Sequence variants of a minibinder against Endonuclease V

The target was Endonuclease V from an unclassified Candidatus Bathyarchaeota archaeon.

Target sequence: MTTTLPIERLRNLQKNIATKTITEDFFERPLRRVAGADVAYSNSKAYAAIVITELPSFKVVEETVYVGRPPIPYIPGLLAFREGPLILKTLKNVRNRFQVLLINGHGIAHPLRCGLATYVGVLAGKPTVGVAGKLLIGRVLQQPKKPLEYTPIQFEGNVVGYCLKPRGRGKPIYVSPGHLVSLDGALDVAIASLGRYRMPEPLRLAHLAANQARRSDHRG

Starting binder: PQSLRAELEDRLEEAERAGASPREAAEQLVAVLERRIDAFVRAPVPSKQQPDDYFDATVAYIGFYRNANKIFEGPKEQAYALMRDIIDDTFAD

This is the structural model for those sequences.
Amino acid sequence: MTTTLPIERLRNLQKNIATKTITEDFFERPLRRVAGADVAYSNSKAYAAIVITELPSFKVVEETVYVGRPPIPYIPGLLAFREGPLILKTLKNVRNRFQVLLINGHGIAHPLRCGLATYVGVLAGKPTVGVAGKLLIGRVLQQPKKPLEYTPIQFEGNVVGYCLKPRGRGKPIYVSPGHLVSLDGALDVAIASLGRYRMPEPLRLAHLAANQARRSDHRG
Amino acid sequence: PQSLRAELEDRLEEAERAGASPREAAEQLVAVLERRIDAFVRAPVPSKQQPDDYFDATVAYIGFYRNANKIFEGPKEQAYALMRDIIDDTFAD
Repeated sequence: MTTTLPIERLRNLQKNIATKTITEDFFERPLRRVAGADVAYSNSKAYAAIVITELPSFKVVEETVYVGRPPIPYIPGLLAFREGPLILKTLKNVRNRFQVLLINGHGIAHPLRCGLATYVGVLAGKPTVGVAGKLLIGRVLQQPKKPLEYTPIQFEGNVVGYCLKPRGRGKPIYVSPGHLVSLDGALDVAIASLGRYRMPEPLRLAHLAANQARRSDHRG
Repeated sequence: PQSLRAELEDRLEEAERAGASPREAAEQLVAVLERRIDAFVRAPVPSKQQPDDYFDATVAYIGFYRNANKIFEGPKEQAYALMRDIIDDTFAD
């Protein structure tokens, strides 16, 4: 046992989880309930939120928050070990069913094909999609210009996700399968979940819930 | 089968009763965590019940490594208290 974080062992765990990932649709259609997950931070605490919405209304069915400590500091490529455990603990307290969980982060569009959405999806046994504001790996050869236009993210000769223009004037978002969702399925879920904002509505609502929990904790 | 939390708590208590150094105790607990992680790695298909042990084991595993200097070099009583805190933090509701 050494006195430094076992970074290479953590990367090997991501590689192993990636071998268990299924990029085929294992959720029922039509999409009626989509959840979003996000994490906010203040001081040494983390506030993980999951919000379940009905589609297409975006009516909130359930909001669940877990307060904890992130296990590691932020390290590029290891976000799954920072936020994954927090989201998994939050999921244990979710009471209502949902068909797919959108996660603020990447899925298979990751150097080891194990982004945050893949980590959570495989360990929870639930369909997940990653949605991020910035590209992590790969290339987008042409930027989408029109609302709902999308272009592939290519990495090592494979399509790993899509760069998707939202309905409004917002910057493109980066969509990739996590687990139990296909490439086309990930795009379908993301588009069905887009309201008038840049990020899909379940993710926007999870972001608001996480931040509200963070602000309320500091007022006491 | 014994829960991960119970196994870690029992081994820590046994190590303390046996007069083990904090380093020896930490290495015994890390060995338990490595076995639980390896069981998940070897499983052909993840199940809903396996993932709880796996992610809890990885959280505790990281917790021991982040605190290794304090465990190895700190006073024995404080090092054992810190190891109990790592377990409690891992399994906090």

All structures and effects on binding described here are a prediction model's presumably sensible guesses, and none was measured.

The first variant combined the binder mutations p.Phe40Met and p.Phe91Tyr, and its predicted affinity fell sharply. In helix 2, Phe40 had rested against target Lys20 and Leu123, with a backbone hydrogen bond to Lys20. Met40 held no steady contact, and neither did Tyr91 in helix 4. Since Phe91 had only grazed target Lys89, losing the ring at position 40 was the likelier cause. The starting design remained the reference.

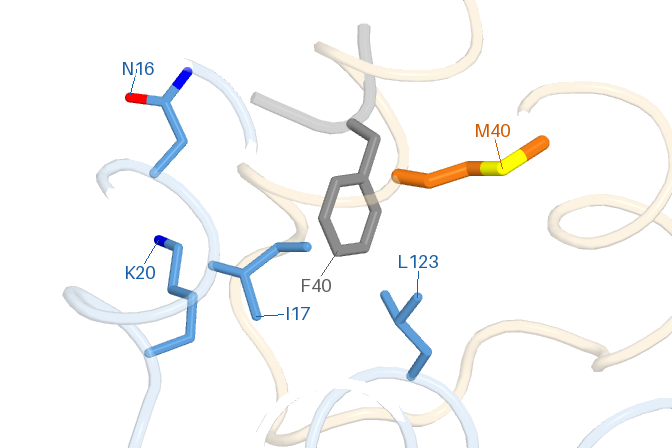
The p.Phe40Met site, with the old side chain gray, the new one orange, and target Asn16, Ile17, Lys20 and Leu123 blue. These views use one predicted model apiece and draw its polar contacts as dashes; the description keeps to bonds found in a majority of the models.

In helix 3, p.Tyr54Phe was predicted to strengthen binding greatly. Tyr54 had lain against target Ile17 and Leu123; Phe54 kept both and also reached Leu13, while binder Val41 gained a backbone hydrogen bond to target Asn16. The mutation removed only a hydroxyl, which is costly to bury without a partner and probably suited this hydrophobic patch poorly. This variant became the reference.

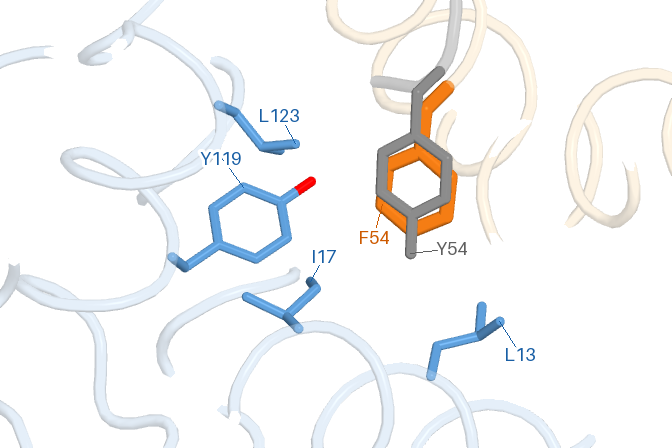
The p.Tyr54Phe site with target Leu13, Ile17, Tyr119 and Leu123.

Pairing p.Phe40Ser with p.Ala43Gln lowered predicted affinity steeply, and the binder could not be placed with confidence. Phe40 and the loop residue Ala43 had both made backbone hydrogen bonds to target Lys20. Serine is too small to replace a ring's packing, although either mutation could have disturbed this region.

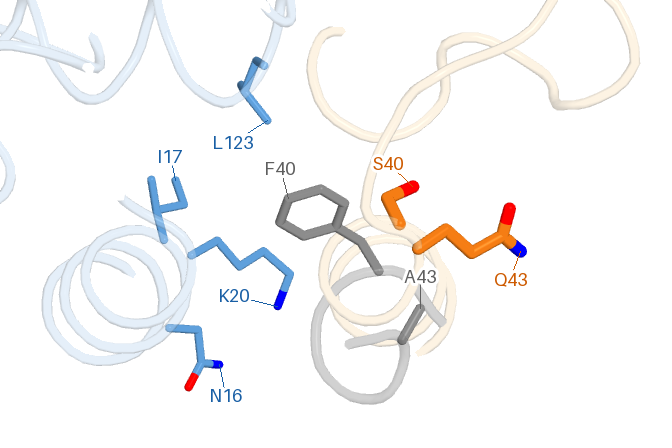
Mutations p.Phe40Ser and p.Ala43Gln near target Asn16, Ile17, Lys20 and Leu123.

With p.Asp38His and p.Phe54Trp, binding was predicted to weaken greatly. No reliable pose emerged. Histidine removed the negative charge that had paired with target Arg9, and tryptophan may have been too bulky for the space between target Leu13, Ile17 and Leu123.

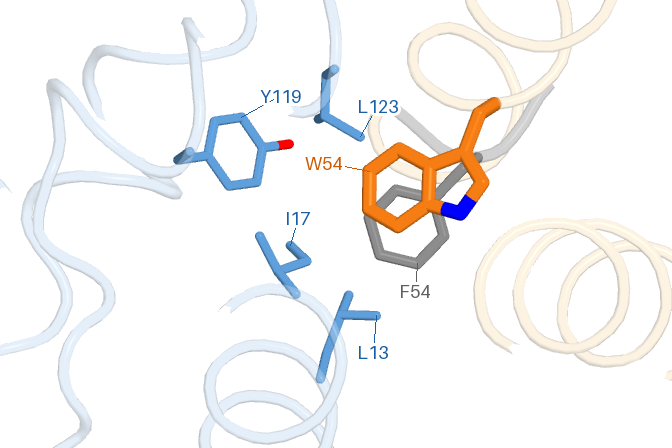
The p.Phe54Trp site with target Leu13, Ile17, Tyr119 and Leu123.

The aromatic exchanges p.Phe40Tyr and p.Phe72Trp brought a large fall in predicted affinity. Phe40 had covered target Lys20 and Leu123, and Phe72, in helix 3, had met target Met1 and Thr3. An added hydroxyl or a larger ring might have fitted badly, but the modelled complex was too uncertain to tell which.

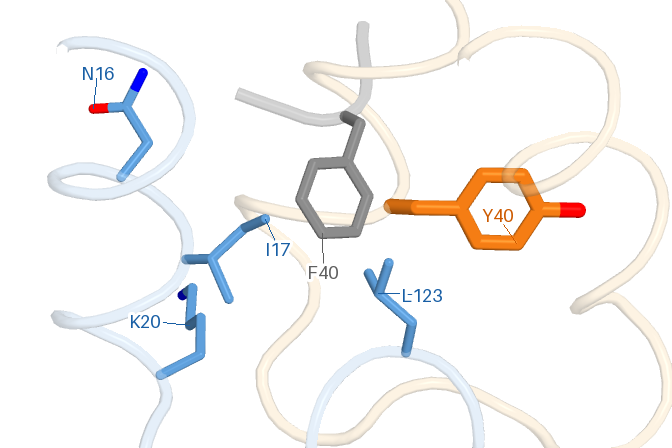
Target Asn16, Ile17, Lys20 and Leu123 around p.Phe40Tyr.

A variant carrying p.Val41Pro and p.Phe54Tyr was predicted to bind far more weakly. Pro41 lost valine's packing and backbone hydrogen bond with target Asn16, and Tyr54 sat against target Val122 and Leu123, away from Leu13 and Ile17. The binder shifted, gaining polar contacts with target Arg9, Asn16 and Lys20 while its Arg23, Ala26 and Glu27 left target Met1. Proline may have distorted helix 2, compounding the cost of the restored hydroxyl.

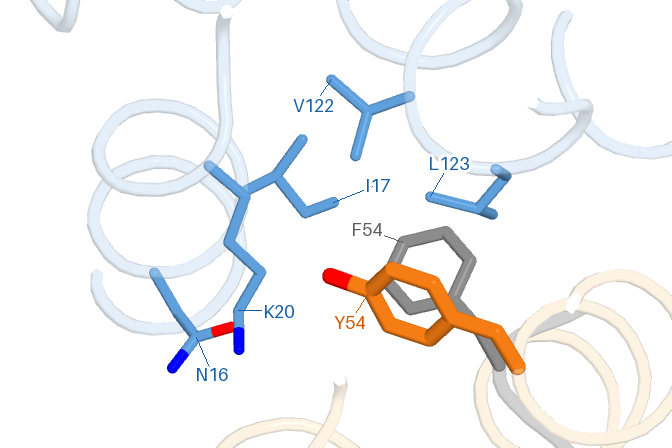
The p.Phe54Tyr site with target Asn16, Ile17, Lys20, Val122 and Leu123, the old binder overlaid on the new pose.

In helix 3, p.Tyr61Leu and p.Tyr65Leu together cut predicted affinity severely. Tyr61 had leaned on target Pro6 and Arg9, and Tyr65 had spanned target Met1, Thr2, Leu5 and Pro6. The variant had no dependable pose, perhaps because leucines could not cover the target's N-terminal stretch as broad rings did.

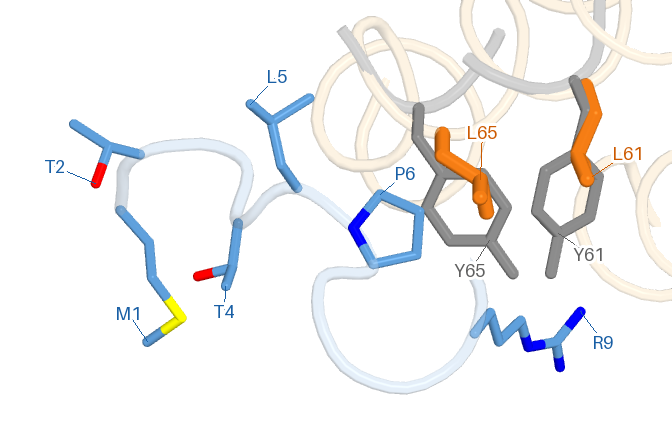
Mutations p.Tyr65Leu and p.Tyr61Leu with target Met1, Thr2, Thr4, Leu5, Pro6 and Arg9.

Combining p.Thr58Trp with p.Tyr65Leu was also predicted to weaken binding greatly, leaving the pose uncertain. Thr58 had only brushed target Leu13 and Tyr119, and tryptophan may have crowded that spot. Suspicion again fell on the loss of Tyr65, though it was never tested alone.

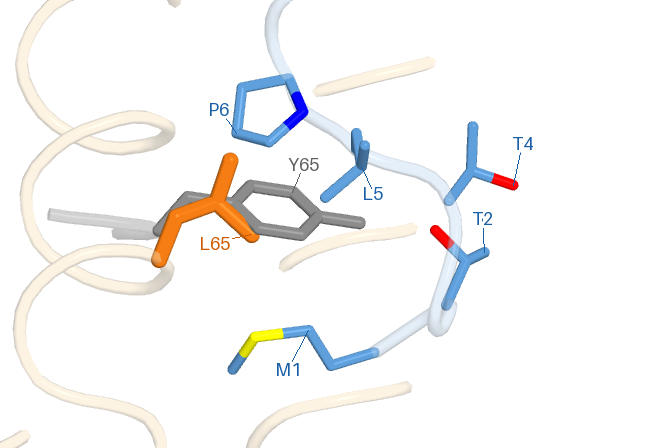
The p.Tyr65Leu site with target Met1, Thr2, Thr4, Leu5 and Pro6.

For p.Phe40Gln with p.Ala43Asp, predicted affinity fell far below the reference. Both original residues had engaged target Lys20. An aspartate might in principle pair with that lysine, but no trustworthy pose formed, and polar glutamine was probably a poor substitute for a ring against target Leu123.

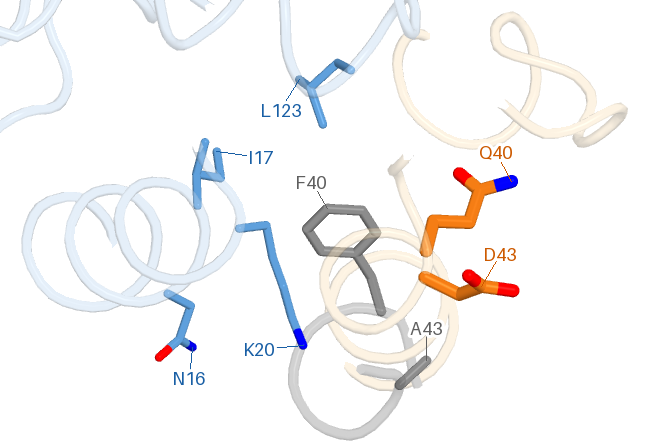
Mutations p.Phe40Gln and p.Ala43Asp near target Asn16, Ile17, Lys20 and Leu123.

The helix 2 mutations p.Glu34Asp and p.Asp38Lys were predicted to weaken binding. The salt bridge to target Arg9 moved from position 38 to position 34, where glutamate had made only light contact. Binder Tyr61 traded packing on Arg9 for a hydrogen bond, and binder Pro51 left target Leu123. Placing a positive lysine near Arg9 plausibly offset the new bridge.

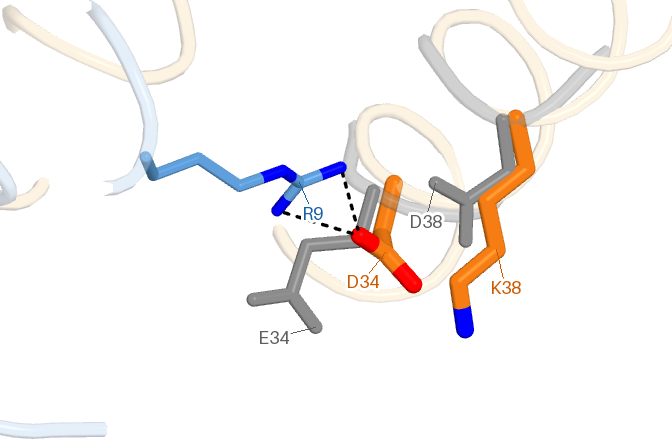
Mutations p.Glu34Asp and p.Asp38Lys beside target Arg9.

Introducing p.Asp38Glu and p.Phe55Tyr left predicted affinity about the same. Glu38 lost the bridge to target Arg9. In helix 3, Tyr55 kept phenylalanine's contacts with target Pro85, Leu88 and Lys89 and hydrogen-bonded to Lys92, while binder Asp56 gained a salt bridge to Lys89. Gains and losses may have cancelled, and the reference stayed.

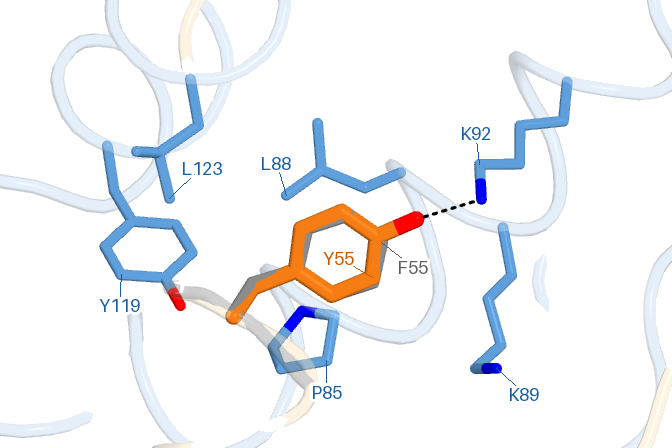
The p.Phe55Tyr site with target Pro85, Leu88, Lys89, Lys92, Tyr119 and Leu123.

Together, p.Phe40Lys and p.Asp52Ser were predicted to weaken binding severely, with no convincing placement of the binder. The former put a positive charge where the ring had met target Lys20, and the latter removed the helix 3 acid that had paired with target Lys92. Either could have contributed.

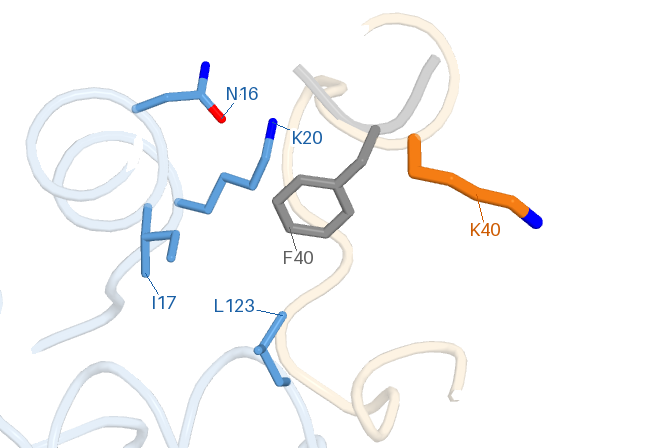
The p.Phe40Lys site with target Asn16, Ile17, Lys20 and Leu123, the variant overlaid on the earlier design's pose.

With p.Pro51Arg and p.Phe64Leu in helix 3, predicted affinity rose. Arg51 kept proline's packing against target Leu123 and added a hydrogen bond to its backbone, whereas position 64 only skimmed target Met1 before and after. That suggested Arg51 mattered more, without isolating it. Among other rearrangements, binder Phe40 reached target Ile17, and binder Asp52 lost its bridge to target Lys92. Both mutations joined Phe54 in the new reference.

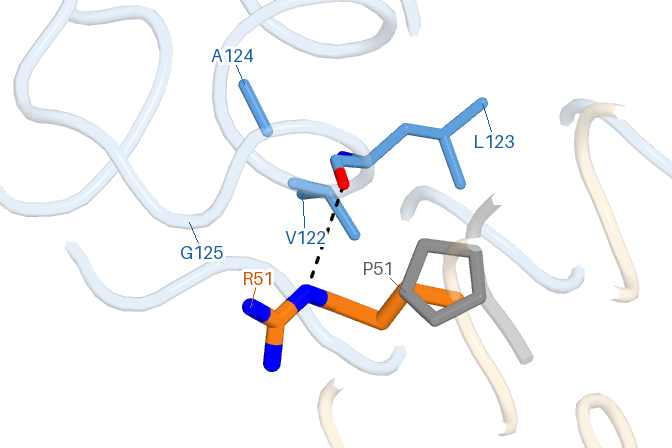
The p.Pro51Arg site with target Val122, Leu123, Ala124 and Gly125.

On that background, p.Phe55Val and p.Tyr61Trp were predicted to strengthen binding. Val55 stayed against target Pro85 and Leu88 and exchanged Lys89 for Leu123. Trp61 retained target Pro6 and Arg9 and extended to Leu10, while binder Asp89 gained a salt bridge to target Arg69. A better hydrophobic fit at either mutated site could explain the result, and the pair was carried into the reference.

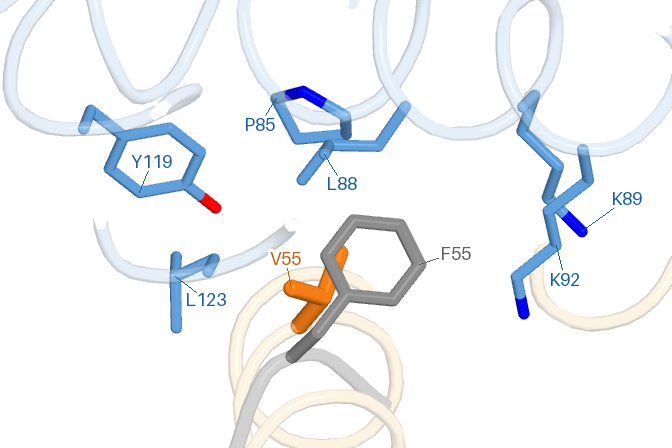
The p.Phe55Val site with target Pro85, Leu88, Lys89, Lys92, Tyr119 and Leu123.

Adding p.Asp56Trp and p.Asp89Trp made little difference to predicted affinity. Where Asp56 had hardly reached target Lys89, Trp56 lay against both it and Pro85. In helix 4, Trp89 replaced the salt bridge to target Arg69 with packing. The added surface may merely have repaid the lost charge pair, and neither mutation was kept.

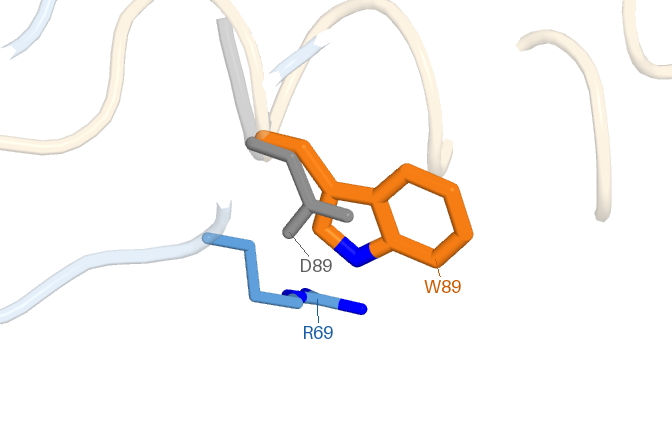
Mutation p.Asp89Trp beside target Arg69.

The best design overall carried p.Pro51Arg, p.Tyr54Phe, p.Phe55Val, p.Tyr61Trp and p.Phe64Leu. Its interface was modelled with confidence, and its predicted affinity was far above that of the start.

Best design: PQSLRAELEDRLEEAERAGASPREAAEQLVAVLERRIDAFVRAPVPSKQQRDDFVDATVAWIGLYRNANKIFEGPKEQAYALMRDIIDDTFAD

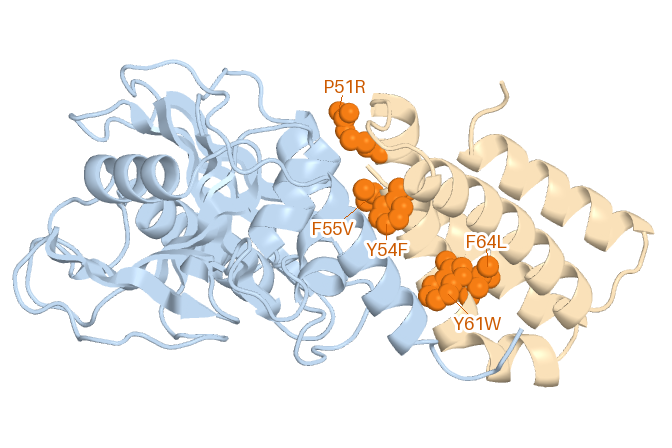
The whole complex, with the target pale blue, the binder pale orange and side chains that differ from the start as orange spheres.

The predictions favored a binder that covered the target's hydrophobic patch at Leu13, Ile17 and Leu123 with plain phenyl rings. Binder Phe54 had the clearest support, from a single mutation, and every variant replacing Phe40 fared much worse, though each carried a second change. Along the target's N-terminal stretch, they favored broad aromatics, with binder Trp61, Tyr65 and Phe72. On the evidence of paired mutations, a small hydrophobic residue at binder position 55 sufficed against target Pro85 and Leu88, and arginine at position 51 suited the backbone of target Leu123.

Around this core, the preferred design offered Glu34 and Asp38 to target Arg9, and backbone hydrogen bonds from its residues 40, 41 and 43 to target Lys20. Individual salt bridges appeared more expendable than the central rings. The predictions argued against a hydroxyl at binder position 54 and, less directly, against tryptophan at 54 or 58, proline at 41, lysine at 38 and leucine at 65.